Researcher: The target is a carboxymuconolactone decarboxylase-like domain-containing protein from Burkholderiaceae.

Target sequence: MQAALSRTLDARTRERIALAVSEVNGCQYCISAHTYLGHYFLKLIPEEMTLNRAGRSLDPEAEAAVKFARSVSISRGRVETAELSNVRASGYSDAQIVEIIALCAEVFLTNLLANVFEIKPDFLKM

Starting minibinder: DDRASVRALLRFLTGVIIALQVLDEERFEEVAEDMYPEARRLFREDPPDRALIRVARDIARRIFETNGAGDSPAARRFLDEFDEELEQ

In silico complex, binder last:
């Protein structure tokens, strides 16, 4: 019951990554939606989410994942060896690193859909 | 607007995928419940092309399956909105 969707990265770190990737890809709808979910469901404070969009985090372990995800997205996977070594050294297993990469791709799908079809940045209007 | 119904459908699909990316099943159901009335209104009043509805459903099904939620009640409820429209 702990991992309802067959994944091991915690929800807050997944949201941090989604914000970073959405910023790289310029998706305002996705940034708005992830900011809403991060605040209301995951209790991320605005300072943290501003950092996440810049590839940073107040949490040092999460920062390694967010930095790596940003680099993957910018380079389209052509990261330097040192970047992969750094995320490993921060405590992420190879399985978790693959999860980060998969999440980058999933977020990119929604970034592309929202950007191509000009979806308004008014997620849920809640 | 020529593209309004397409945009509305893809907003619905994209929003659900975004919620699924980061929320557990219970929280996902909570967020998704707010989306269903708008989806039902779209399908009733200004349905997009049926081929597009089918593609969106197939994308959503694959995303649920990839995340290990293909048989979950949340996935079934979400997909029901598409299946009902496609059966019309």
């Amino acid at each position: 019951m702990q991992a309802a969707l067959s994944r091991t990265l915690d929800a807050r770190t997944r949201e941090r990554i989604a914000l970073a990737v959405s910023e790289v890809n310029g998706c305002q709808y996705c940034i708005s939606a992830h900011t809403y979910l991060g605040h209301y469901f995951l209790k991320l404070i605005p300072e943290e989410m501003t950092l996440n969009r810049a590839g940073r985090s107040l949490d040092p372990e999460a920062e390694a994942a967010v930095k790596f995800a940003r680099s993957v997205s910018i380079s389209r996977g052509r990261v330097e060896t040192a970047e992969l070594s750094n995320v490993r050294a921060s405590g992420y297993s190879d399985a978790q690193i693959v999860e980060i990469i998969a999440l980058c791709a999933e977020v990119f799908l929604t970034n592309l859909l929202a950007n191509v079809f000009e979806i308004k940045p008014d997620f849920l209007k809640m | 607007d020529d593209r309004a119904s397409v945009r509305a459908l893809l907003r619905f699909l994209t929003g659900v995928i975004i919620a699924l990316q980061v929320l557990d099943e219970e929280r996902f159901e909570e967020v998704a419940e707010d989306m269903y009335p708008e989806a039902r209104r779209l399908f009733r009043e200004d349905p997009p092309d049926r081929a597009l509805i089918r593609v969106a459903r197939d994308i959503a099904r694959r995303i649920f399956e990839t995340n290990g939620a293909g048989d979950s009640p949340a996935a079934r409820r979400f997909l029901d909105e598409f299946d009902e429209e496609l059966e019309q």

Modeller: None of these binders has been made or assayed; all structures and binding effects are predictions.

Researcher: In the binder's first helix, Arg11 lies against target Tyr29 and Ile119 and forms a salt bridge with Asp122. What does Arg11→Lys do?

Modeller: It is predicted to be beneficial and becomes the current lead. Lysine keeps those contacts, while a hydrogen bond to the target backbone moves from Asp122 to Lys125. The smaller charged group may fit this loop better.

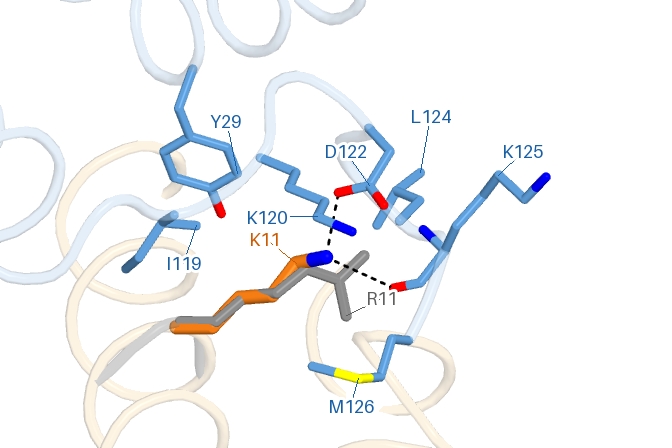
Arg11→Lys, with the old side chain gray, the new one orange and target residues, including Tyr29, Ile119, Asp122 and Lys125, blue. Here and below, any dashes link polar atoms that lie close in one sampled model; the description keeps to bonds found in a majority of the models.

Researcher: Nearby, Ala8 grazes target Met126. What about Ala8→Val?

Modeller: The calculation disfavors it. Valine finds no lasting target contact, and may suit the helix less well than alanine.

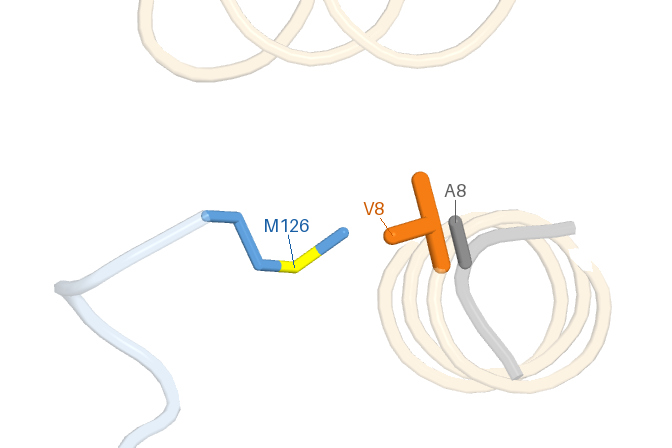
Ala8→Val with target Met126.

Researcher: And Val6→Phe, where the first helix rests on target Phe117?

Modeller: That mutant is far inferior by the score. Phenylalanine still meets Phe117, but binder Met35 and Tyr36 lose target Leu124. Perhaps the extra bulk shifts how the binder sits.

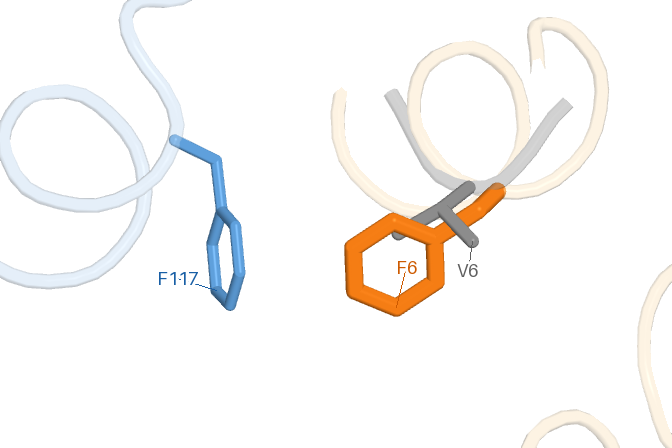
Val6→Phe with target Phe117.

Researcher: Thr14 in the first helix touches target Tyr29 and Thr110, and Arg27 in the second touches target Phe41. How does Thr14→Val + Arg27→Asp fare?

Modeller: It is favored by the calculation, so both edits join the current lead. Valine keeps threonine's partners and adds target Leu113, while aspartate stays against Phe41. A nonpolar side chain plausibly suits the patch around Leu113, though neither edit can be credited alone.

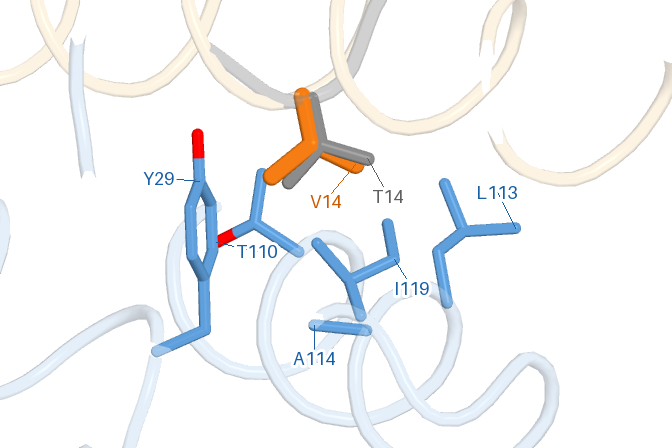
Thr14→Val with target Tyr29, Thr110 and Leu113.

Researcher: Late in the first helix, Leu20's backbone hydrogen-bonds to target Arg7, and Val22 contacts target Arg14, Glu15 and Leu37. What of Leu20→Val + Val22→Ala?

Modeller: The pair is predicted to be deleterious. The backbone bond survives, but alanine retains only Leu37, and binder Gln21 loses target Leu103 and Val107. Thinner packing is a likely cause.

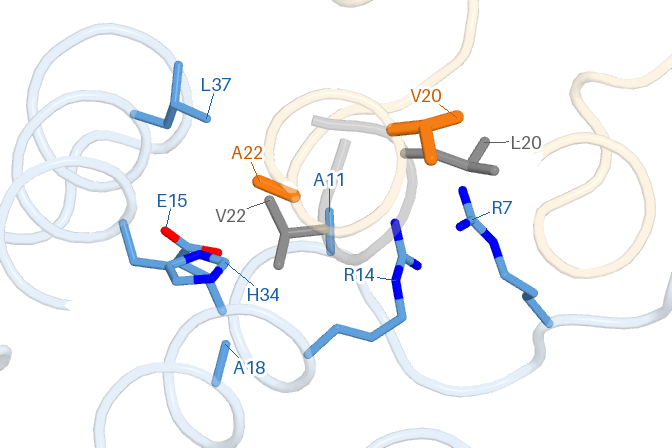
Leu20→Val + Val22→Ala with target Arg7, Arg14, Glu15 and Leu37.

Researcher: Glu30 in the second helix leans on target Phe41, while Pro73 in the fourth has no stable target partner. And Glu30→Leu + Pro73→Trp?

Modeller: By the score, it is inferior to the current lead. Neither new residue holds onto the target, and binder Leu23 loses target Leu42. Giving up a Phe41 contact may matter, as may replacing the proline.

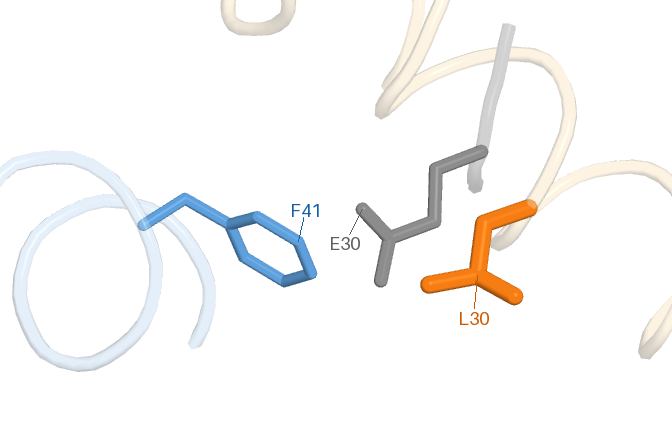
Glu30→Leu with target Phe41.

Researcher: Leu10 in the first helix sits against target Phe117. What happens with Leu10→Gln?

Modeller: The calculation strongly disfavors it. Glutamine meets target Ile119 and Phe123 instead, and binder Arg7 loses its hydrogen bond to the Phe117 backbone. That aromatic ring probably needs a nonpolar partner here.

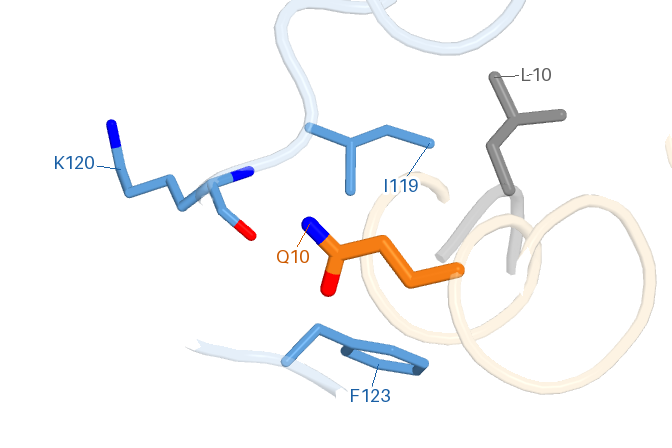
Leu10→Gln with target Ile119, Lys120 and Phe123, the old binder overlaid on the new pose.

Researcher: Ile59 in the third helix only brushes target Leu109. How about Ile59→Lys?

Modeller: It is predicted to be highly deleterious. Lysine makes no persistent target contact, and binder Asn67 loses its hydrogen bond to target Glu106. Isoleucine may help position this helix.

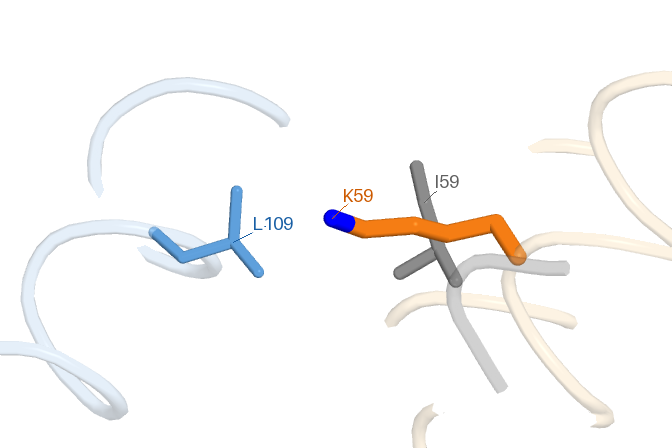
Ile59→Lys with target Leu109.

Researcher: What about Phe12→Glu, at a first-helix position without regular target contact?

Modeller: The prediction is roughly neutral, and the current lead stays. Glutamate also finds no partner, and binder Met35 loses target Phe123 at little apparent cost.

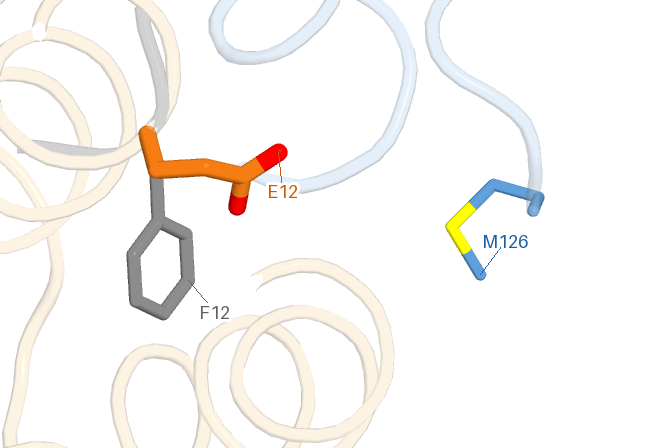
Phe12→Glu with target Met126.

Researcher: Leu10 touches target Phe117, and Asn67 in the third helix hydrogen-bonds to target Glu106. What does Leu10→Lys + Asn67→Asp give?

Modeller: A mutant far inferior by the score. Lysine still touches Phe117, but binder Val6 no longer does. Aspartate forms a salt bridge with target Arg7, yet sits near the like-charged Glu106. That repulsion, or a charge beside Phe117, could be responsible.

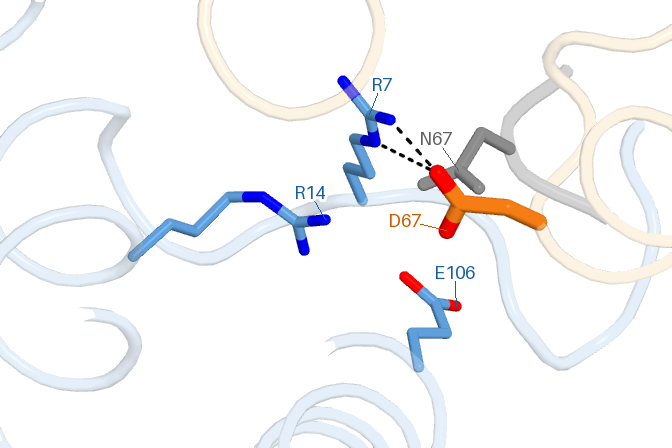
Asn67→Asp with target Arg7, Arg14 and Glu106.

Researcher: Returning to Ile59 and its light touch on target Leu109, what about Ile59→Met?

Modeller: It is heavily disfavored by the calculation. No reliable binding arrangement emerges, so contacts cannot explain it. With lysine also faring badly, isoleucine's branched shape may matter to the fold.

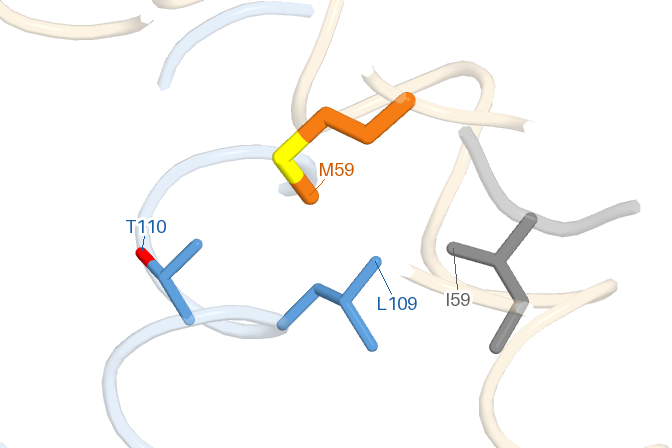
Ile59→Met with target Leu109 and Thr110, the mutant overlaid on the earlier design's pose.

Researcher: Gly15 in the first helix skims target Tyr29 and Phe123, and Thr66 in the third skims target Glu106. How does Gly15→Ser + Thr66→Leu compare?

Modeller: It is superior by the score and becomes the current lead. Serine hydrogen-bonds to Tyr29 and rests against Phe123, leucine still only skims Glu106, and binder Ile63 gains target Leu109. Serine's contacts may explain the gain, although either edit could also steady its helix.

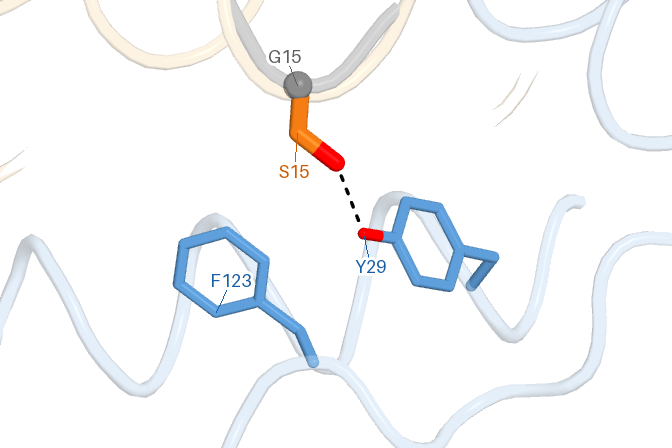
Gly15→Ser with target Tyr29 and Phe123.

Researcher: In this lead, Leu10 still contacts target Phe117. What does Leu10→Gln do here?

Modeller: Again it is predicted to be strongly deleterious. Glutamine stays on Phe117 this time, but binder Val6 and Arg7 lose their hold on that residue. A polar side chain seems to unsettle the whole cluster.

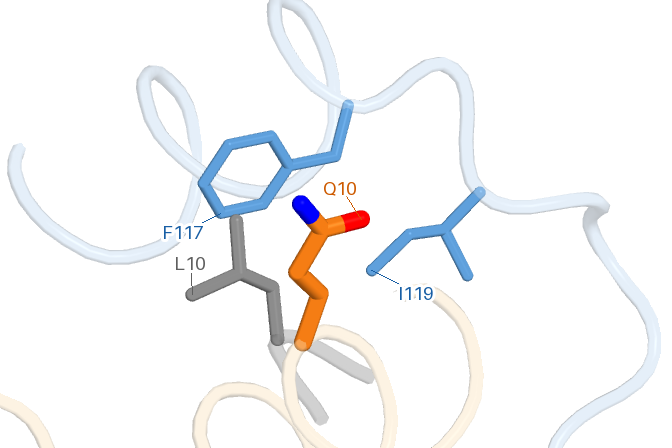
Leu10→Gln with target Phe117 and Ile119.

Researcher: Binder Arg7 bonds to target Phe117's backbone and touches Ile119, while Val22 meets target Arg14, Glu15 and Leu37. And Arg7→Leu + Val22→Trp?

Modeller: The calculation disfavors it by a wide margin. Leucine touches Phe117 without the hydrogen bond. Tryptophan trades Leu37 for target Ala18, His34 and Leu103 and hydrogen-bonds to Glu15, but binder Ser15, Ile18 and Leu20 lose contacts. The large ring may displace the helix, though the edits' effects cannot be separated.

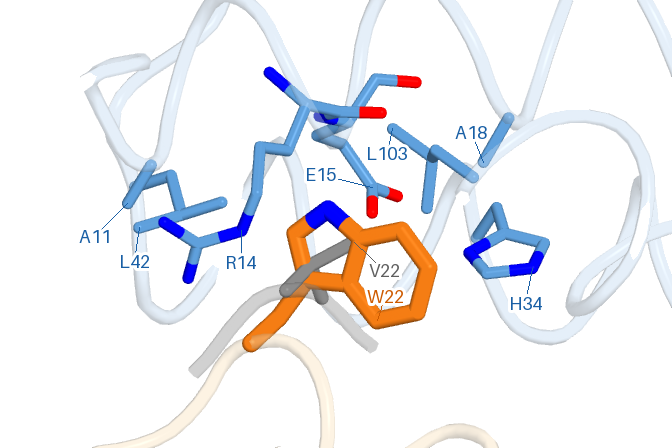
Val22→Trp with target Arg14, Glu15, Ala18, His34 and Leu103.

Researcher: Take that same binder Arg7, with third-helix Ile63, which lies on target Leu109. What of Arg7→Gln + Ile63→Gln?

Modeller: It is about level by the score and is not carried forward. Gln7 keeps the bond to Phe117's backbone, while Gln63 hardly reaches the target. Binder Asn67 loses hydrogen bonds, perhaps offset by a new salt bridge from binder Arg3 to target Glu118.

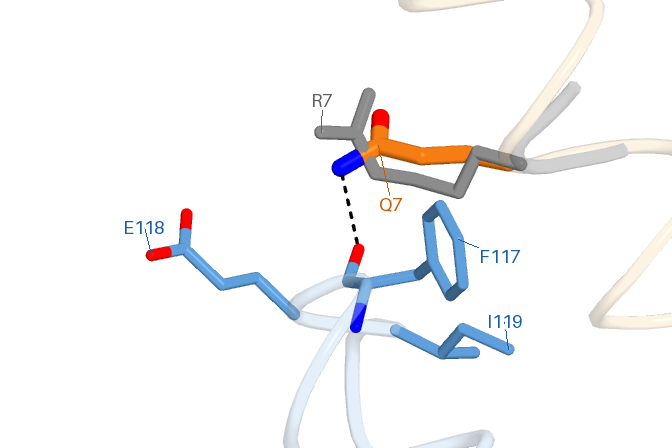
Arg7→Gln with target Phe117, Glu118 and Ile119.

Researcher: Val6 contacts target Phe117, and Asp27 contacts target Phe41. How does Val6→Ile + Asp27→Leu do?

Modeller: It is far inferior by the score. Isoleucine keeps Phe117, but leucine only grazes target Phe41 and Leu42, and binder Leu23 loses Phe41. Looser packing there, or added bulk at position 6, may be the cause.

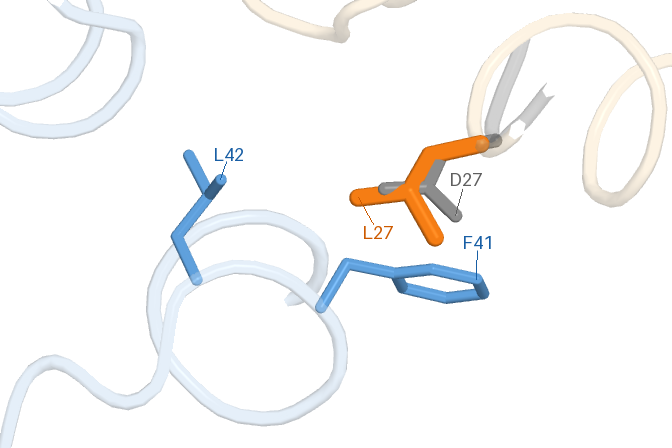
Asp27→Leu with target Phe41 and Leu42.

Researcher: Glu65 in the third helix has no consistent target contact. What about Glu65→Arg?

Modeller: It is predicted to be neutral, leaving the current lead in place. Arginine just brushes target Gln2, probably too little for the charge reversal to matter.

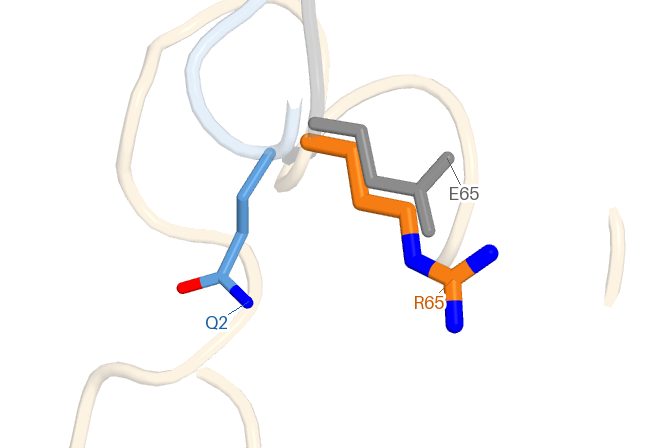
Glu65→Arg with target Gln2.

Researcher: Which design is best overall?

Modeller: The one carrying Arg11→Lys + Thr14→Val + Gly15→Ser + Arg27→Asp + Thr66→Leu. It is far superior to the start by the score, and its interface is predicted with confidence.

Final sequence: DDRASVRALLKFLVSVIIALQVLDEEDFEEVAEDMYPEARRLFREDPPDRALIRVARDIARRIFELNGAGDSPAARRFLDEFDEELEQ

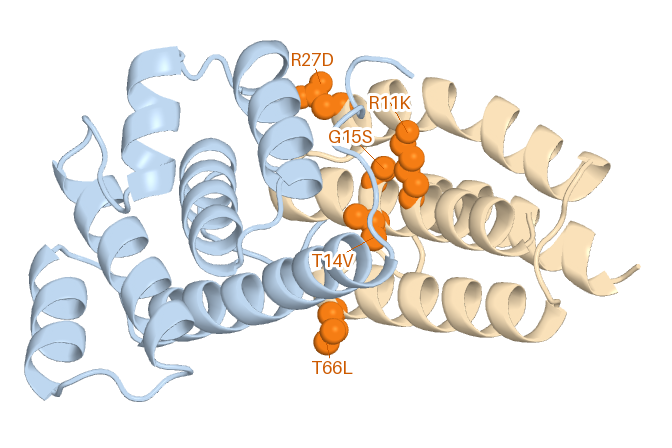
The whole final complex, with the target pale blue, the binder pale orange and side chains that differ from the start as orange spheres.

Researcher: What does this target want from a binder?

Modeller: The predictions favor an interface carried mainly by the first helix. Around target Phe117, they favor compact Val6, nonpolar Leu10 and a hydrogen-bond donor at position 7. Around target Tyr29, they favor Lys11, which also pairs with target Asp122, nonpolar Val14 and small, polar Ser15, though the last two come from paired edits. Binder Ile18 and Gln21 make broad contacts but are never varied, and medium-sized Val22 appears to fit its site.

Beyond that helix, binder Leu23, Asp27, Glu30 and Val31 cover target Phe41, and uncharged Asn67 bonds to target Arg7, Arg14 and Glu106. The predictions argue against enlarging positions 6 or 8, making position 10 polar, or replacing Ile59 despite its faint contact. Paired edits also caution against alanine or tryptophan at 22, leucine at 27 or 30, and a negative charge beside target Glu106.